# Designing a minibinder against an LprI-domain protein

The target is a lysozyme inhibitor LprI N-terminal domain-containing protein from Enhygromyxa salina; the sequence used may represent a single domain. Its binding site is a largely helical surface mixing charged and nonpolar side chains.

Target: MTNRVSLSLALLLTTLTLTACGPSADDEAKMKEKMALETARAELMLNAPDCESLEVSLTEFKATNADKLASLDTWWVALGDGAKDKLIEANKAEWDRQSGAMIKASACSEALKAGL

Starting 89-residue binder: YPTESEIELFANIYRSAIAYVESGKLSPEEVEEKLKGFAKSPKVKAFLKDVKEILKEPNLSKEEYKKKLIEKLKKYASFSDEFFKIAFQ

Structure prediction before any mutation:
Amino acid sequence: MTNRVSLSLALLLTTLTLTACGPSADDEAKMKEKMALETARAELMLNAPDCESLEVSLTEFKATNADKLASLDTWWVALGDGAKDKLIEANKAEWDRQSGAMIKASACSEALKAGL
Amino acid sequence: YPTESEIELFANIYRSAIAYVESGKLSPEEVEEKLKGFAKSPKVKAFLKDVKEILKEPNLSKEEYKKKLIEKLKKYASFSDEFFKIAFQ
């Protein structure tokens, strides 16, 4: 019983030193999968001729990729900000393109058209 | 880097500011009230404050407002010039 406080402190210190090592290889693999999906979605956004065709394409994309998108989102939300920043920096070109496409596509939002 | 949710809020605030300049709709105060329960990010709050200050400047063209808004957005997001070209051009 007297060693439980020492073990908890050692586990905390070990955990802190491990988090300073950056994203894992598994995190890098998941980031590549995330960027591949989001790049495919970005190309749909950028190539849509109008908002009606964009809505159809995005609805189909979401339906086709629902489980993978949900799994990747759960993983992404759980990451610490430091790990996210490192993963974004390593994939900056894809991140910037998909982020720009999402912003451009937001012009088709009914909420913005309705004055929100 | 801002989160995807923060990026969406930045875009909504930017587009609302442009709509306000063009037509008087979606005043910064109306946008702030609608975002109140969703905009808890310090970055989003800071950007909204910057937008409110820019929109008080009189006698700017729409393009001058856009330039100032994009300049402030760059404070909160380290994006390439290609991002800004895609997103806001």

Every structure here was predicted, and every effect reflects a computed assessment of the interface rather than a measurement. Each mutant was made from, and compared with, the best design so far, called the baseline. Residues belong to the binder unless assigned to the target.

## 1. K34I/A87N/F88V

Lys34, in helix 2, rested against target Leu116. In helix 5, Ala87 touched target Gly100, and both Ala87 and Phe88 met target Ile103. The mutant underperformed in silico. It had no reliable docked position, possibly because the cover over target Ile103 became smaller and more polar.

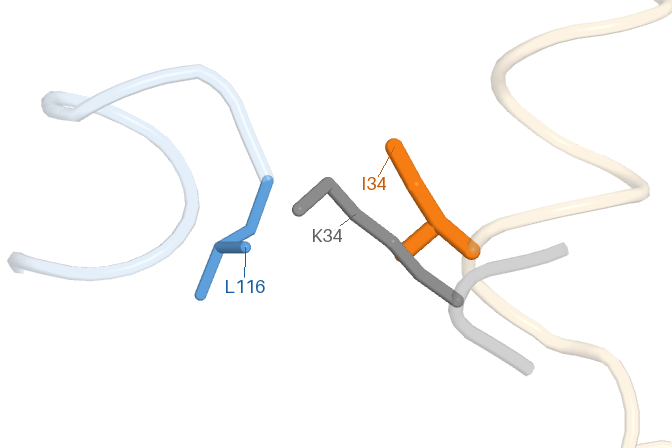
K34I near target Leu116, with the old side chain gray, the new one orange and the target's residues blue. Only one of the repeated predictions is pictured each time, with dashes for its possible hydrogen bonds; the discussion ignores those that don't recur across predictions.

## 2. F88S

Here the ring of Phe88, which lay against target Ile103, was exchanged alone. The replacement was predicted to weaken binding, and the model could not place the binder with confidence. Small, polar serine probably could not supply the ring's hydrophobic packing.

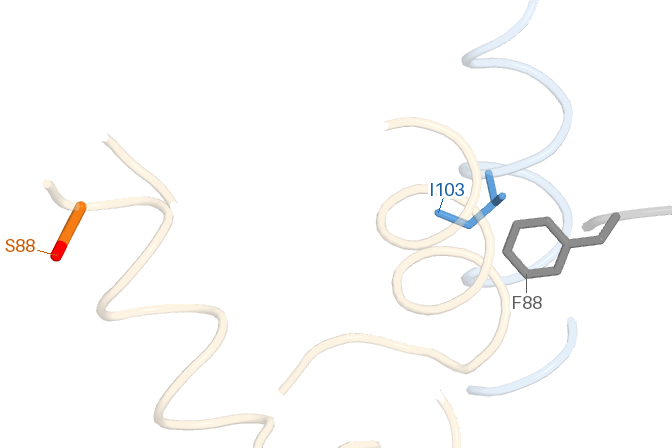
F88S beside target Ile103.

## 3. S16T

Ser16, in helix 1, only grazed target Leu112 and Leu116. The threonine mutant was a poorer predicted binder, with an uncertain placement. Branched threonine suits helices poorly, but such marginal contacts did not explain the result.

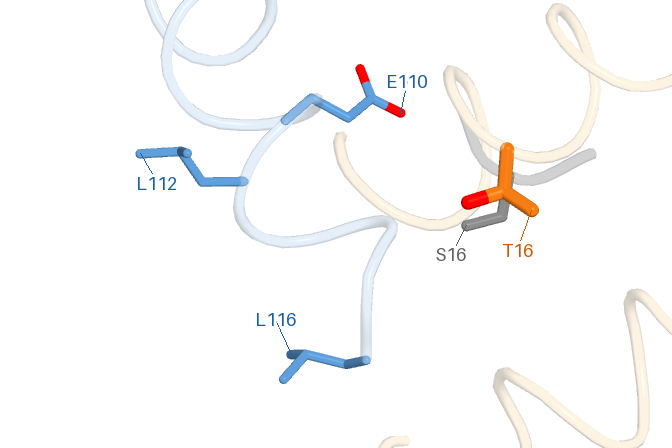
S16T with target Glu110, Leu112 and Leu116.

## 4. F79M/F83N

Phe79, in a loop, and Phe83, in helix 5, both contacted target Asp96 and Ser99; Phe83 also reached target Gly100 and Ile103. Together the replacements were predicted to destabilize the complex. No dependable arrangement emerged, and losing both rings at once may have removed too much packing.

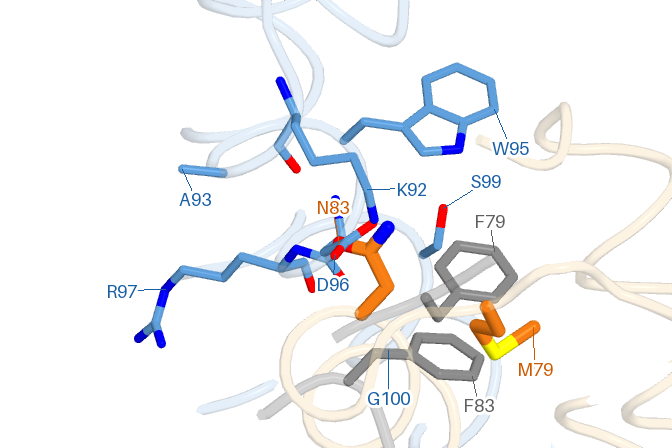
F79M/F83N near target Asp96, Ser99 and Gly100.

## 5. E4D/Y14F

In helix 1, Glu4 sat near the like charge of target Glu38, while Tyr14 made no lasting target contact. By the model, this mutant was less likely to bind. Its docking was unresolved, and neither conservative replacement could be singled out as the cause.

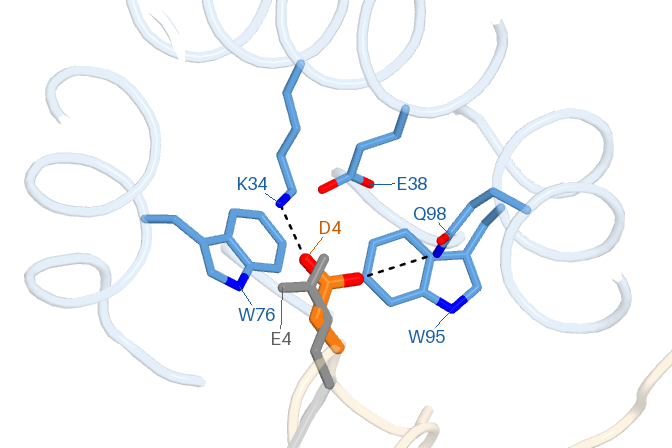
E4D with target Lys34, Glu38 and Trp95.

## 6. K34L

Lys34, the neighbor of target Leu116, became leucine. The mutant underperformed in silico and lacked a trustworthy binding mode. Leucine would seem a natural partner for another leucine, so the contact offered no explanation; lysine's charge or reach may have mattered.

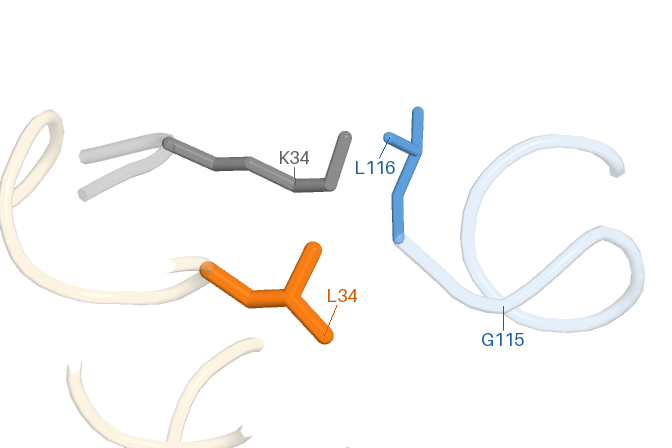
K34L near target Gly115 and Leu116.

## 7. L26F/I86T/A87G

Loop residue Leu26 touched target Gly115 and Leu116, Ile86 lay against target Arg97 and Gly100, and Ala87 met target Gly100 and Ile103. Predicted binding weakened, leaving the binder's position in doubt. Threonine and glycine offer less nonpolar surface and may also have loosened helix 5.

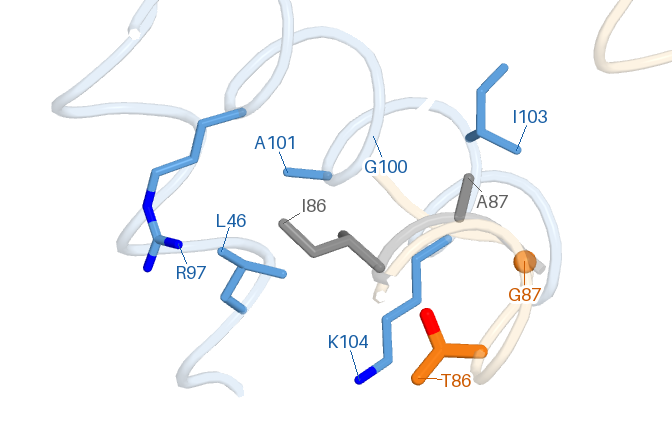
I86T/A87G facing target Arg97, Gly100 and Ile103.

## 8. I7F/E8I/F88V

Ile7, in helix 1, and Phe88 both pressed against target Ile103; Glu8 had no regular partner on the target. The result was a poorer predicted binder with no convincing fit. Enlarging one neighbor of target Ile103 while shrinking another may have spoiled the packing.

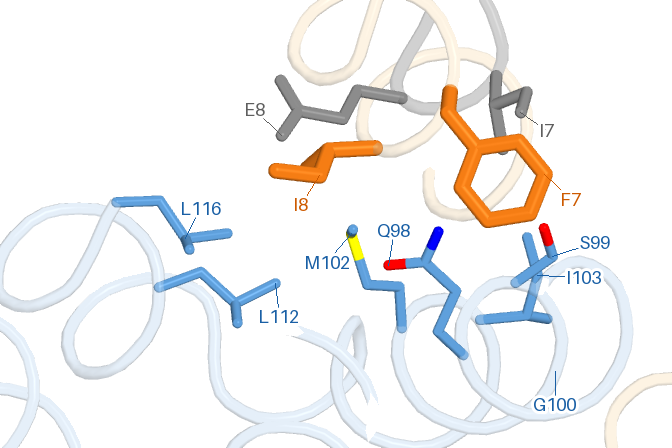
I7F/E8I near target Met102, Ile103 and Leu112.

## 9. A87D

The methyl group of Ala87 sat against target Gly100 and Ile103. Aspartate was predicted to destabilize the complex, and no clear docking remained. This tight, nonpolar spot was probably ill suited to a larger, charged group that needs water or a polar partner.

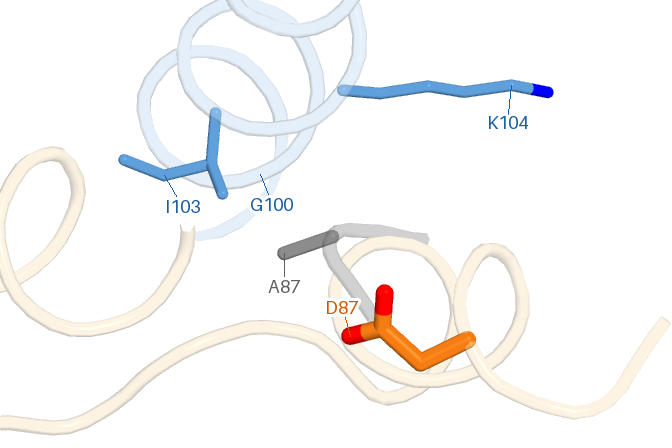
A87D with target Gly100, Ile103 and Lys104.

## 10. I7V/I86P/A87D

Ile7 and Ala87 flanked target Ile103, and Ala87 shared target Gly100 with Ile86, which also touched target Arg97. The model judged the mutant less likely to bind and could not settle on its position. A87D had been unfavorable alone, and proline may additionally have distorted helix 5.

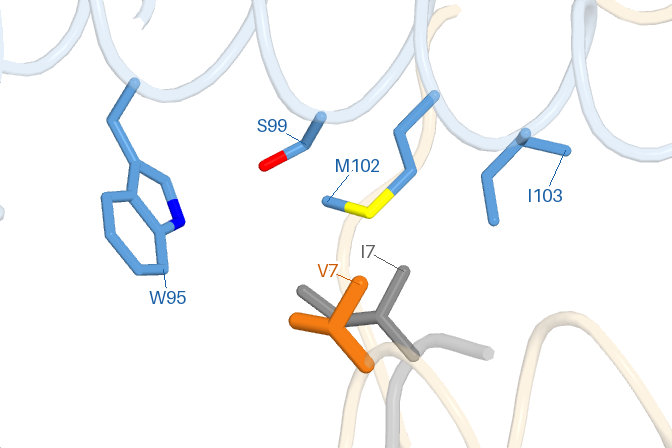
I7V near target Ser99, Met102 and Ile103.

## 11. E4D/F84I

Glu4 lay near target Glu38, whereas Phe84, in helix 5, had no persistent target contact. This mutant outperformed the starting design in silico and became the baseline.

The binder shifted, and neither new residue steadily touched the target. Tyr1 lost its packing on target Ile88 and its hydrogen bond to target Glu89, and Phe79 left target Asp96. Shorter aspartate may have eased repulsion, but E4D had also appeared in the underperforming mutant 5, so neither replacement could take the credit.

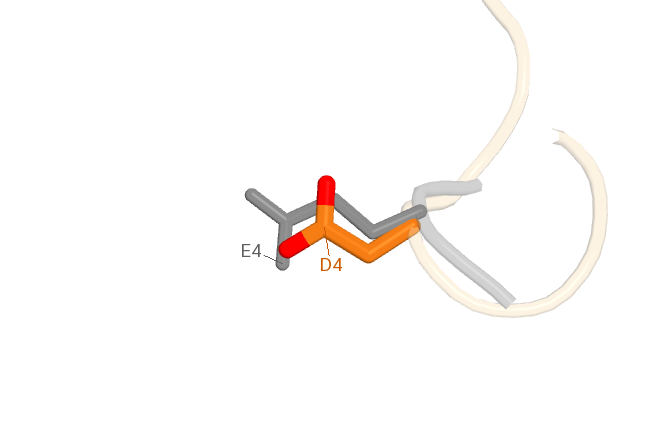
E4D, with no target residue close enough to be drawn.

## 12. E82S/I86M

In helix 5, Glu82 had no consistent target contact, while Ile86 lay against target Arg97 and Gly100. The pair was predicted to weaken binding greatly. With no reliable complex to inspect, one could only suspect that flexible methionine fitted less snugly or that serine weakened the helix.

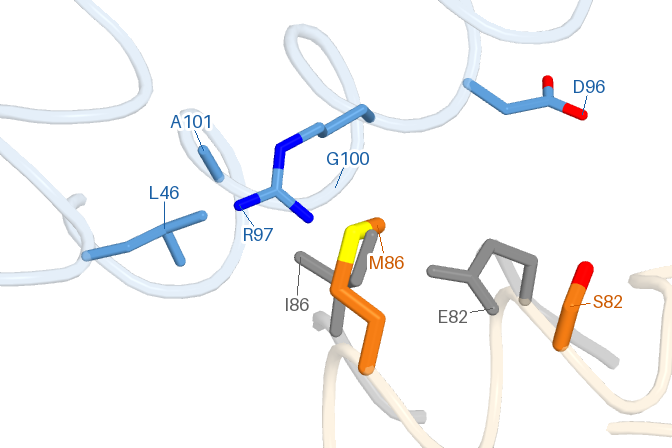
E82S/I86M near target Asp96, Arg97 and Gly100.

## 13. R15V/F88T

Arg15, in helix 1, hydrogen-bonded to target Ser106 and the backbone of target Ile103, and touched target Ala107. Phe88 covered target Ile103. The mutant was a much poorer predicted binder, without a well-defined placement. Valine's side chain cannot form hydrogen bonds, and threonine probably provided too little packing.

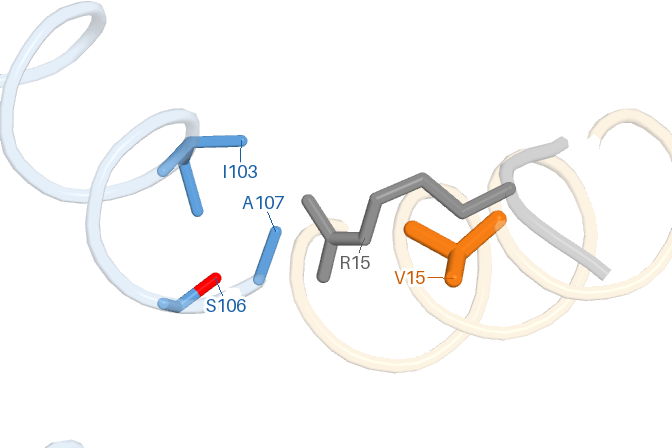
R15V with target Ile103, Ser106 and Ala107.

## 14. R15H/E82D

These replacements altered Arg15, bonded to target Ile103 and Ser106, and Glu82, which lacked a steady target partner. By the model, binding became far less likely, and the docking was uncertain. Histidine can form hydrogen bonds but may have been too short to reproduce arginine's.

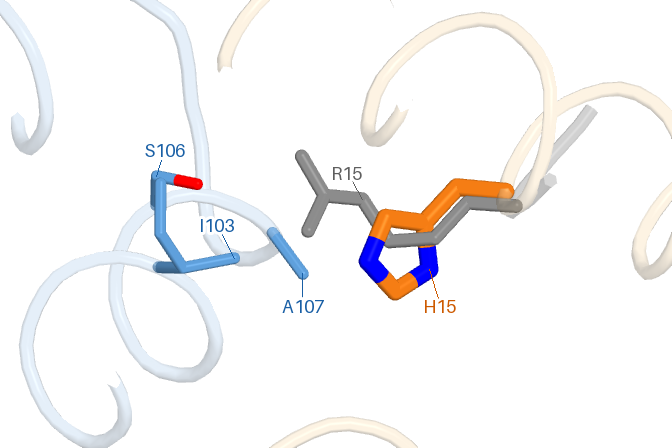
R15H beside target Ile103, Ser106 and Ala107.

## 15. R15L/F83Y/F88A

All the original residues met target Ile103. Arg15 also engaged target Ser106 and Ala107, and Phe83 target Ser99 and Gly100. The mutant underperformed markedly in silico and yielded no credible arrangement. Losing arginine's hydrogen bonds and the Phe88 ring could account for this, leaving tyrosine's effect unknown.

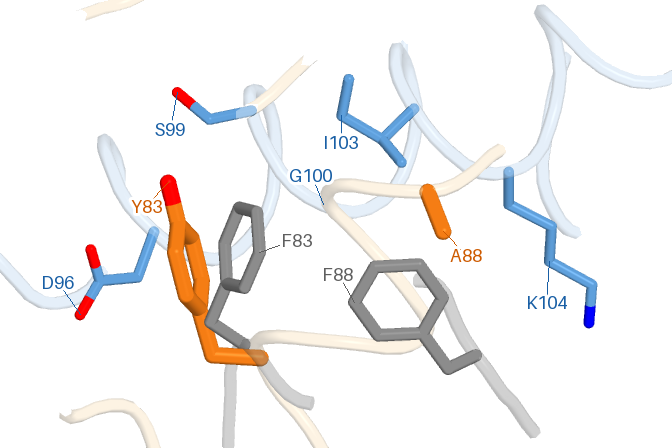
F83Y/F88A near target Ser99, Gly100 and Ile103.

## 16. F83Q

Phe83 lay across target Ser99, Gly100 and Ile103. Glutamine was predicted to strengthen binding greatly, and this mutant became the baseline.

Gln83 hydrogen-bonded to target Ser99 and packed against target Asp96 and Gly100. As the binder shifted, Tyr1 gained a hydrogen bond to target Asp85 and packed against it and target Ile88, while Ala87 left target Gly100. An amide probably suited this partly polar patch better than a ring. Asparagine in mutant 4 may have been too short, although F79M clouded that comparison.

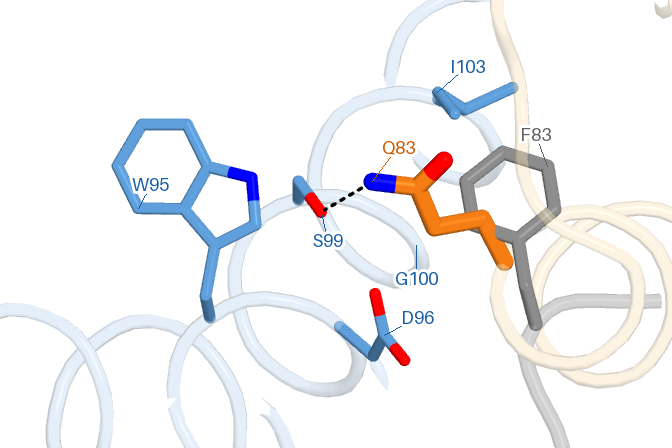
F83Q with target Asp96, Ser99, Gly100 and Ile103.

## 17. E8V/K36E/F38E

Glu8 only brushed target Ser106 and Ser109. In helix 2, Lys36 had no stable target contact and Phe38 touched target Ala111. The mutant was a better predicted binder and was carried forward as the baseline.

Val8 packed against target Ser106, while neither new glutamate held a target contact. Tyr1 now bonded to target Asp85 through the backbone instead, and also touched target Glu89 and Lys92. Valine's compact, nonpolar surface may have helped, but it was not tested alone.

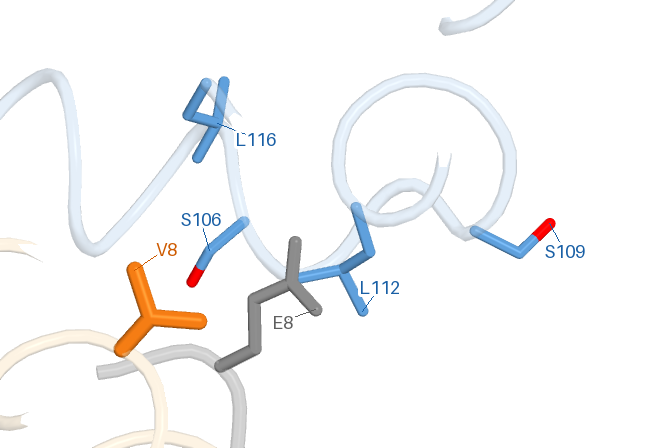
E8V near target Ser106, Ser109 and Leu112.

## 18. V31I/L35Y/A46K

Val31 and Leu35, in helix 2, and Ala46, in helix 3, made no sustained target contact. Their joint replacement was predicted to stabilize the complex, giving a new baseline. The new residues also stayed off the interface, but Val8 gained contact with target Met102. Any benefit was presumably indirect, perhaps through the binder's internal packing.

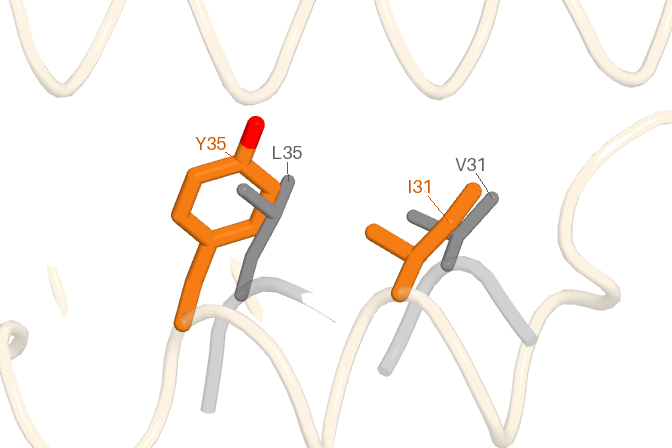
V31I/L35Y, with no target residue within drawing range.

## What the predictions favor

Mutant 18 was the best design overall, carrying E4D/E8V/V31I/L35Y/K36E/F38E/A46K/F83Q/F84I. It was a far better predicted binder than the starting design, and its interface was modelled with confidence.

Final binder: YPTDSEIVLFANIYRSAIAYVESGKLSPEEIEEKYEGEAKSPKVKKFLKDVKEILKEPNLSKEEYKKKLIEKLKKYASFSDEQIKIAFQ

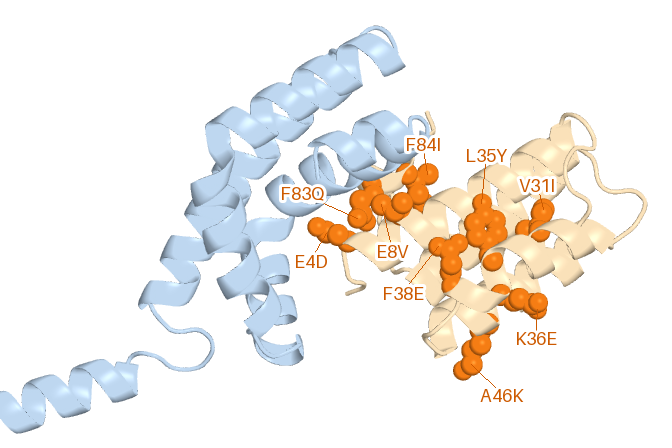
The final complex, with the target pale blue, the binder pale orange and side chains that differ from the start as orange spheres.

The predictions favored nonpolar cover over target Ile103, supplied in the final design by Ile7, Phe79, Ala87 and Phe88. Beside it, Val8 met target Met102, Ser106 and Leu112, and Ile86 lay against target Arg97 and Gly100.

Around this core, the model preferred well-placed hydrogen bonds: a long arginine at 15 reaching target Ser106 and the backbone of target Ile103, and glutamine at 83 pairing with target Ser99. Ser80 bonded to target Asp96, and Tyr1 secured the edge at target Asp85. Asp4 ended near target Glu38 again, so that repulsion remained unresolved.

The predictions argued against aspartate at 87, serine at 88 and leucine at 34, and against threonine at 16, each unfavorable alone. Replacing Arg15 or Ile86 also consistently accompanied weaker predicted binding, although only in combination with other changes.